# Reading a minibinder interface on a Demequina oxidase family protein

A phenylalanine in a loop, flanked by small hydrophobic side chains and polar groups, marked the binding site on the target, a pyridoxamine 5'-phosphate oxidase family protein from Demequina. All structures and binding outcomes described here were predicted by computer, and none was measured experimentally.

Target sequence: MDDRPRRAAVRALLVEAAVWTMATRAEGGALRSRPVTLFADAPEGGADALVLTAASSRKAVDLERWPEVALAGPVPGGWLAAGGTARVIRDPEQVARHVSRLAPGVPAEGVCVLAVTLDEARRWTVLSSDPFDNQVEPLLP

Starting minibinder, 94 residues: MSELSVSLEIVPETPDRFPRRITLTGVDADKYERRLEALGRQYLDAGQITAATVRRDGDRLTMDMELAEPSIDLDAFIQAQVNAIRRDAEAARQ

The two are predicted to dock like this:
């Protein structure tokens, strides 16, 4: 099955103005999570979502060593959970281009960009007021 | 008709002040005044800002906020809301 329509649908869910939980690996196999804001990659970009964050942040440093990432957040009718990898972009010219497009009010100084590519996504849809009455739909792969 | 403009501005900071300003022009002022007030309330309730003031001067709306502390992540969150407002306002003008 062609993944492009499903990937486009997942990307649209990711970039609605919602706060997402991002989980990353740390030294010793610990897991860390924190809220992030997701932005759309440019039309020519290969990433499913971009994160703008402090270049010195724990998440950025950890992702350079352990690129595995998980995302979870609310979507209409339930939740989306997704997983994949992130590439940390520190090149000043690339960072400036992304910041200028995504967040023109934010200075690029001290910023890095996390480029997230998903290989797994599942949607939970709540079917009634009973929290255990739900449907799990795989969206990627 | 006024030109649409939606922006986030980081106002010059001091060691203990971190002001941010959202400015809207060319929008439905009643609708977006309420939306900015709701946004400010949300950030105040979460402890992310210590003050928010929404002012209307003709077709210009401004929201001045004082961040509790400087944060690139919070600035990204605010910019994402500004981008959503811009998209919504652009769609309404078509």
């Amino acid at each position: 099955m062609d993944d492009r329509p499903r990937r486009a649908a997942v990307r649209a869910l990711l970039v609605e103005a919602a706060v997402w939980t991002m989980a990353t690996r740390a030294e010793g196999g610990a897991l860390r999570s924190r809220p992030v804001t997701l932005f759309a990659d440019a039309p020519e970009g290969g990433a499913d979502a971009l994160v703008l964050t402090a270049a010195s942040s724990r998440k950025a440093v950890d992702l350079e060593r352990w690129p595995e990432v998980a995302l979870a957040g609310p979507v209409p009718g339930g939740w989306l959970a997704a997983g994949g990898t992130a590439r940390v972009i520190r090149d000043p010219e690339q960072v400036a281009r992304h910041v200028s497009r995504l967040a023109p009010g934010v200075p690029a100084e001290g910023v890095c960009v996390l480029a997230v590519t998903l290989d797994e996504a599942r949607r939970w849809t709540v079917l009634s007021s009973d929290p255990f009455d739900n449907q799990v739909e795989p969206l990627l792969p | 008709m006024s030109e649409l403009s939606v922006s986030l501005e980081i106002v010059p900071e001091t060691p203990d002040r971190f002001p941010r300003r959202i400015t809207l022009t060319g929008v439905d002022a009643d609708k977006y005044e309420r939306r900015l007030e709701a946004l400010g309330r949300q950030y105040l309730d979460a402890g992310q800002i210590t003050a928010a003031t929404v002012r209307r001067d003709g077709d210009r709306l401004t929201m001045d906020m004082e961040l509790a502390e400087p944060s690139i992540d919070l600035d990204a969150f605010i910019q994402a809301q500004v981008n959503a407002i811009r998209r919504d306002a652009e769609a309404a003008r078509q």

That phenylalanine, target F39, lay against A76 and A80 of the binder's helix 2. On the same helix, I72 rested on target T53, A54 and V111, while D73 hydrogen-bonded to target T53 and formed a salt bridge with K59. Binder Q79 and N83 bonded to the target backbone at G105 and L102, respectively, and I10 in strand 1 met target P107.

Each trial introduced mutations into the template, meaning the best binder design so far, and was compared with it.

## Helix 2 and the supporting strands

Trial 1 made F77N in helix 2 and was predicted to bind far better. The phenylalanine had only grazed target T37, whereas asparagine hydrogen-bonded to it, and binder R87 gained contact with target D41. A compact amide probably suited the threonine hydroxyl better than a nonpolar ring did. This variant became the template.

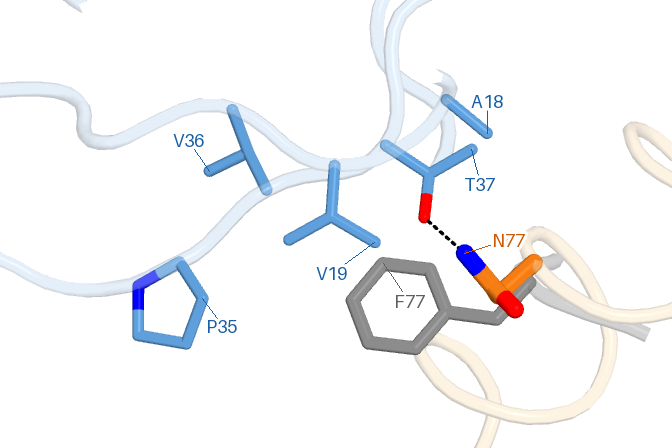
F77N is shown with the old side chain in gray, the new one in orange, and target residues including V19 and T37 in blue. Throughout, dashed lines are the polar contacts of just the one model drawn; the text counts only contacts that most of the models share.

Trial 2 combined I10V in strand 1 with Q79A in helix 2 and ranked better. Valine kept the contact with target P107. Alanine stayed against target A103 but gave up glutamine's contact with P104 and its hydrogen bond to the G105 backbone. These losses did not explain the gain, and neither mutation could be credited alone. Both were carried forward.

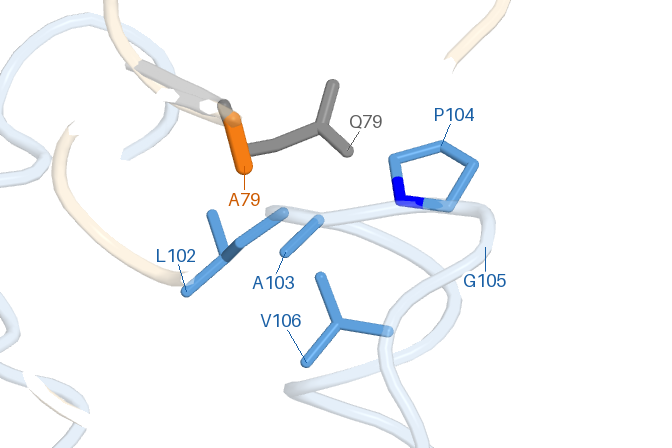
Q79A is shown beside target residues L102 through V106.

In trial 3, V11L in a loop and R55E in strand 3 were together predicted to be advantageous. Neither position had steady contact with the target before or after, so the interface offered no explanation. Both mutations joined the template.

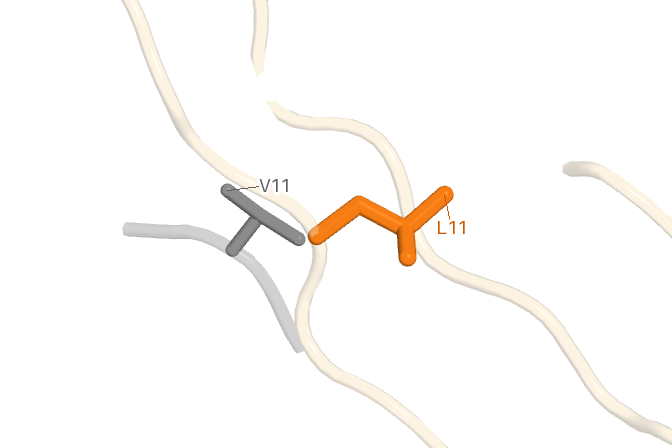
V11L is shown with no target residue near enough to be drawn.

## Facing target T37, F39 and the P107 loop

Trial 4 paired V10S with N77K and ranked worse. Serine remained against target P107 and added hydrogen bonds to the G105 backbone, but lysine only brushed T37, where asparagine had bonded. Losing that bond may have outweighed the additions, although the two effects were not separated. The template was retained.

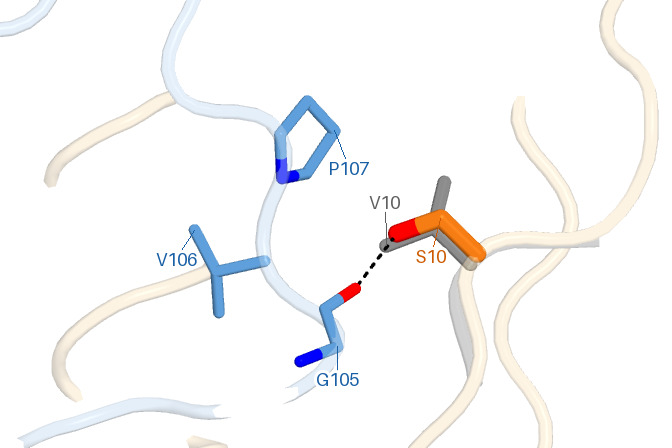
V10S is shown with target G105, V106 and P107.

Trial 5 introduced L8F in strand 1 and A76F in helix 2, which were predicted to be tolerated, ranking about level with the template. Binder F8 settled on target V106, which leucine had scarcely reached. Binder F76 extended beyond target F39 to L52, V99, A103, V106 and V111. Elsewhere, binder V10 gained contacts with target G105 and V106, while I72 lost target G110. This hydrophobic patch apparently had room for a ring, but the extra contact brought no predicted benefit, and neither mutation was kept.

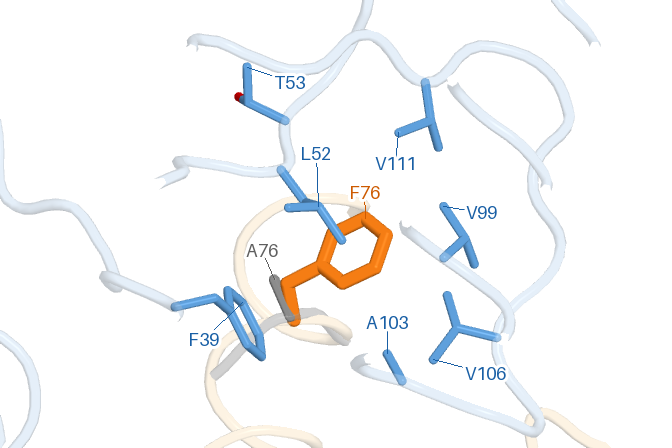
A76F is shown among target F39, L52, V99, A103, V106 and V111.

Trial 6, N77L with N83Q in helix 2, was predicted to be strongly damaging. Leucine could not hydrogen-bond to target T37, and glutamine, one methylene longer than asparagine, lost the bond to the target L102 backbone. Binder A76 also came away from target F39. Hydrogen bonds need precise distances and angles, and losing both plausibly loosened the helix's seating. The pair was dropped.

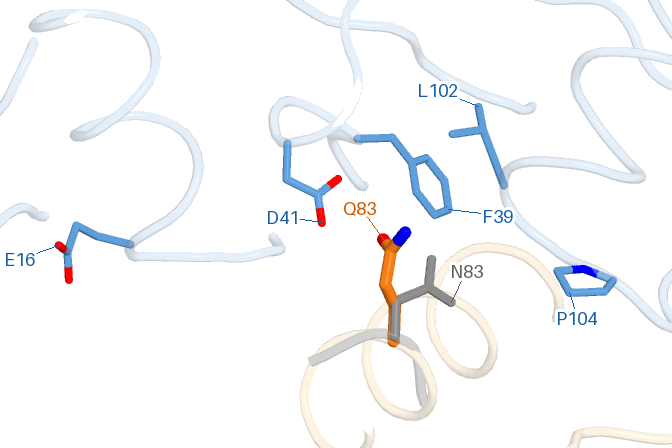
N83Q is shown near target F39, D41 and L102.

In trial 7, A76P alone ranked far worse. Alanine had rested on target F39, but the proline variant could not be placed reliably on the target. Proline lacks the backbone amide hydrogen that a helix uses, so it probably distorted helix 2. The template kept A76.

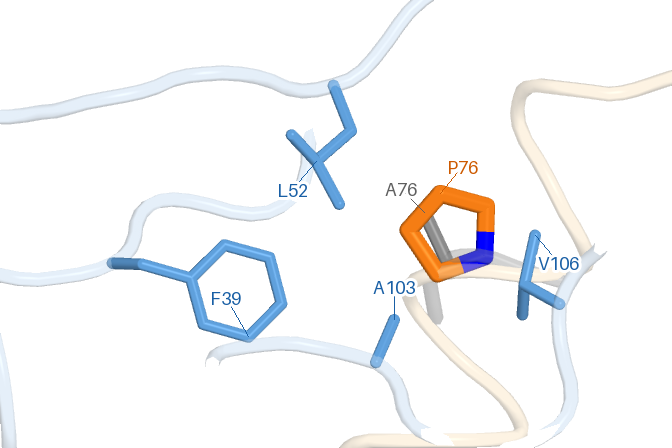
A76P is shown with target F39, L52, A103 and V106.

Trial 8 made D75W and N77L, both in helix 2, and was predicted to bind far worse. In the template, D75 lay against target V106 and N77 bonded to target T37. The variant had no dependable binding geometry. Tryptophan's bulk, the removal of the amide, or both could have been responsible, and neither mutation was adopted.

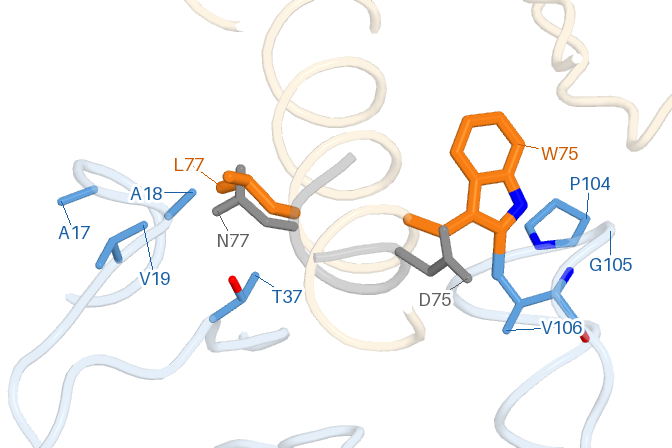
D75W and N77L are shown with target residues including V19, T37, G105 and V106.

Trial 9 joined V10I to A76E and was predicted to be very harmful. The original residues had touched target P107 and F39, respectively, but the new complex was too uncertain to interpret. Isoleucine had already occupied position 10 in the starting design, which made glutamate the likelier cause, since burying a charge in a hydrophobic patch is costly. The template stood.

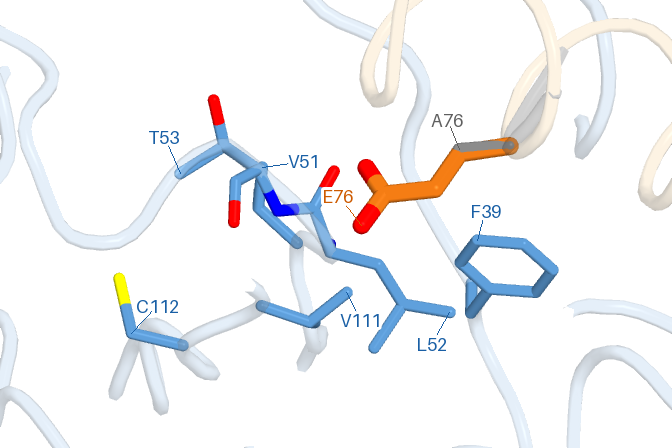
A76E is shown near target F39, L52 and V111, with the variant laid onto the template's pose.

Trial 10 combined A76E with A79L and also ranked far worse. The two alanines had met target F39 and A103, while their replacements left no trustworthy model of the complex. A second poor result with E76 supported the buried-charge explanation, though leucine may have contributed. Both mutations were discarded.

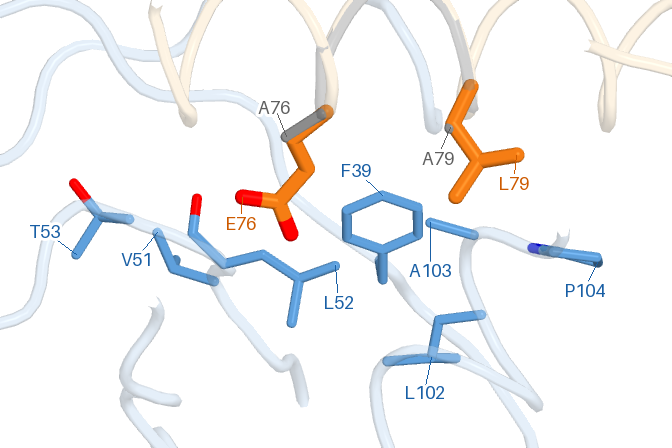
A76E and A79L are shown on the template's pose beside target F39, L52, L102 and A103.

## Around target A17 to V19, and V106

Trial 11 made the single reversion N77F and was predicted to bind worse. The ring leaned on target A18 and V19, but the hydrogen bond to T37 was gone. In agreement with trial 1, nonpolar contact seemed a poor substitute for that bond, and N77 stayed.

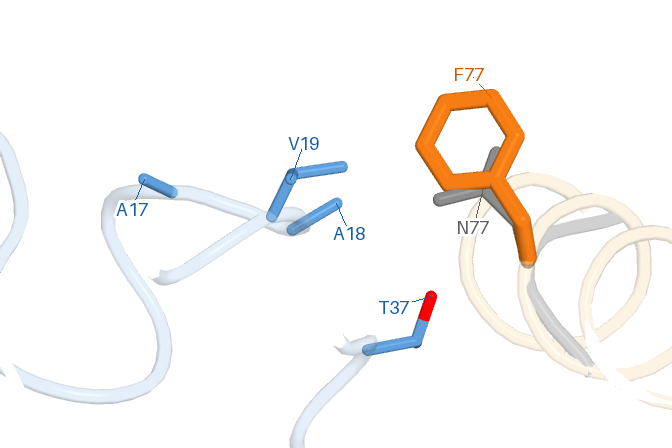
N77F is shown with target A17, A18, V19 and T37.

In trial 12, L8M was predicted to be harmless, with essentially no change in rank. Leucine had skimmed target P104 through V106, and the flexible methionine made firmer contact with V106. As in trial 5, closer packing here appeared to add little. The template kept L8.

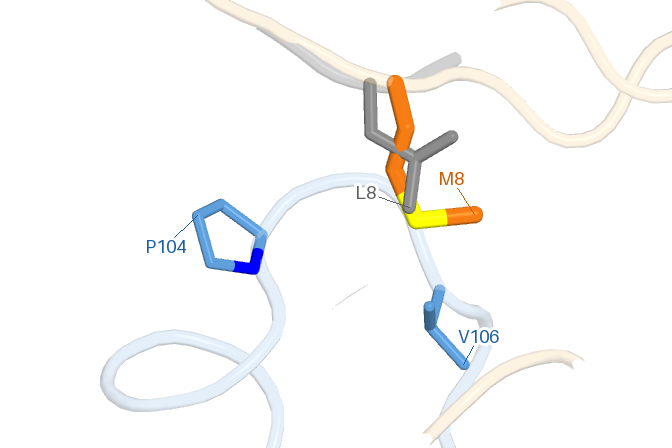
L8M is shown beside target P104 and V106.

Trial 13 placed A80R and Q81E in helix 2 and ranked about the same as the template. Alanine had contacted target E16 and F39. Arginine kept F39, reached A18 and T37, and hydrogen-bonded to the backbone of V15 and L38. Binder position 81 stayed peripheral, trading a faint contact with target A17 for one with A18. Arginine's long aliphatic stem probably preserved packing while its charged tip found polar partners. The pair was not carried forward.

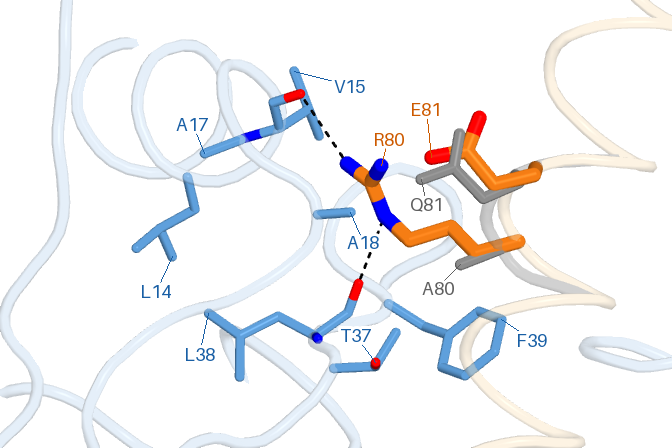
A80R and Q81E are shown with target V15, A18, T37, L38 and F39.

Trial 14, N77H with Q81H, was predicted to be tolerated, without clear gain or loss. Binder H77 exchanged the bond to target T37 for one to the A17 backbone and touched V19, while H81 sat more firmly on target A17 than glutamine had. Another modestly sized polar residue could apparently stand in for asparagine, at least in this pairing. The template was unchanged.

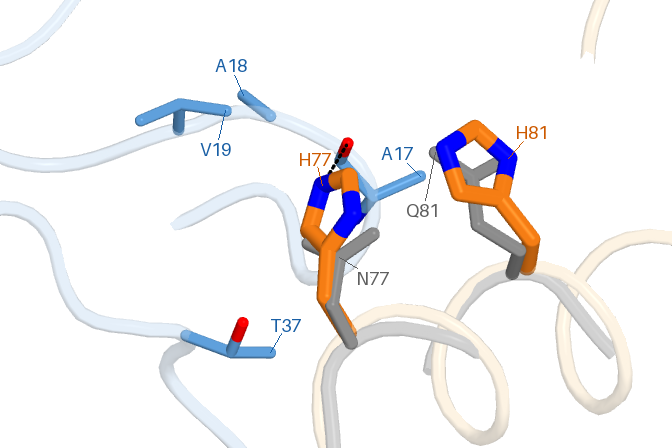
N77H and Q81H are shown beside target A17, A18, V19 and T37.

## Along helix 2, from target K59 to A103

Trial 15 paired V10N in strand 1 with D73L in helix 2 and was predicted to be severely damaging. The variant found no reliable placement. Leucine could supply neither aspartate's hydrogen bond to target T53 nor its salt bridge with K59, and asparagine put a polar group where valine had met P107. The lost charge pair was a plausible cause but was not tested alone. Neither mutation was kept.

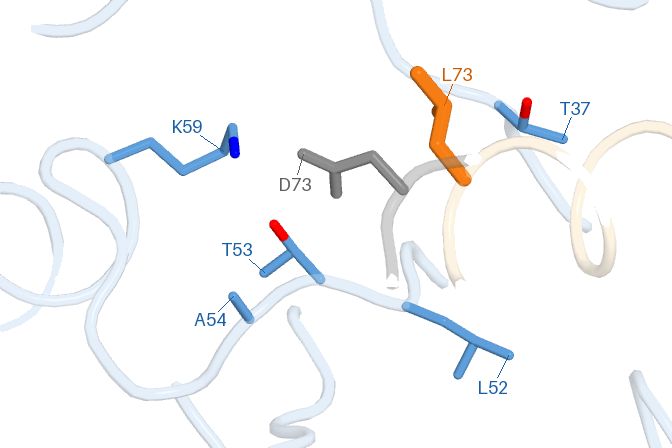
D73L is shown with target T53, A54 and K59.

Trial 16 made N77Y and A79L and ranked far worse. Tyrosine left target T37, bonding to the P35 backbone and lying against P35 and V36, while leucine touched F39 as well as A103. Binder V10 and I72 gained neighbors, but I72 lost target G110, A80 lost target F39, and N83 lost its bond to target L102. The two larger side chains may have shifted the helix, and the pair was set aside.

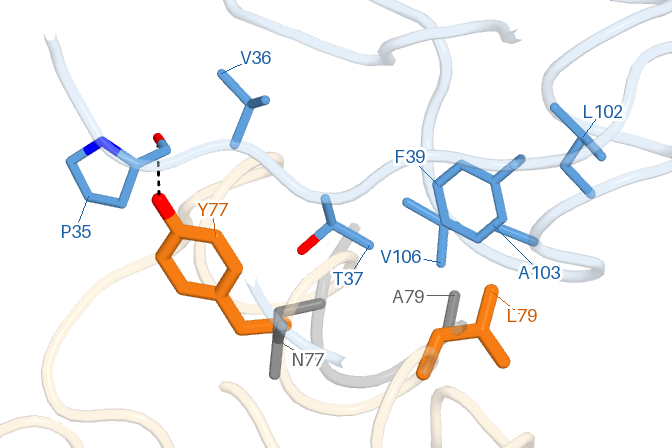
N77Y and A79L are shown among target P35, V36, T37, F39 and A103.

## The whole interface

The best design was the template formed in trial 3, carrying I10V, V11L, R55E, F77N and Q79A. It was predicted to bind far better than the start, and its interface was modelled with confidence.

Final sequence: MSELSVSLEVLPETPDRFPRRITLTGVDADKYERRLEALGRQYLDAGQITAATVERDGDRLTMDMELAEPSIDLDANIAAQVNAIRRDAEAARQ

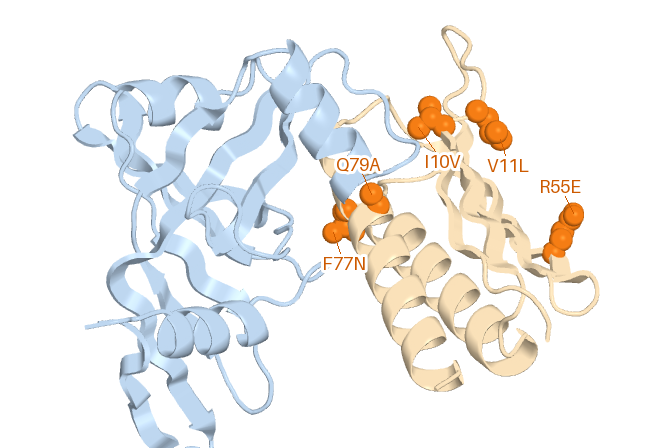
The final complex is shown with the target in pale blue, the binder in pale orange, and side chains that differ from the start as orange spheres.

The predictions favored an interface carried by helix 2. Its nonpolar side chains were I72 against target T53, A54, G110 and V111, A76 and A80 against target F39, and A79 against target A103. Its polar links ran from D73 to target T53 and K59, from N77 to target T37, from N83 to the target L102 backbone, and from R87 to target E16. Binder D75 and V10 covered target V106 and P107.

The clearest predicted preference was for a compact hydrogen-bonding residue at binder position 77. Position 76 appeared to need a nonpolar, helix-compatible residue, while support for valine at 10, aspartate at 73, alanine at 79 and asparagine at 83 came only from paired mutations. Larger side chains at 8, 76 and 80 could fit but brought no predicted gain. The predictions argued against proline or negative charge at 76, and against trading the helix's well-placed polar links for hydrophobic bulk.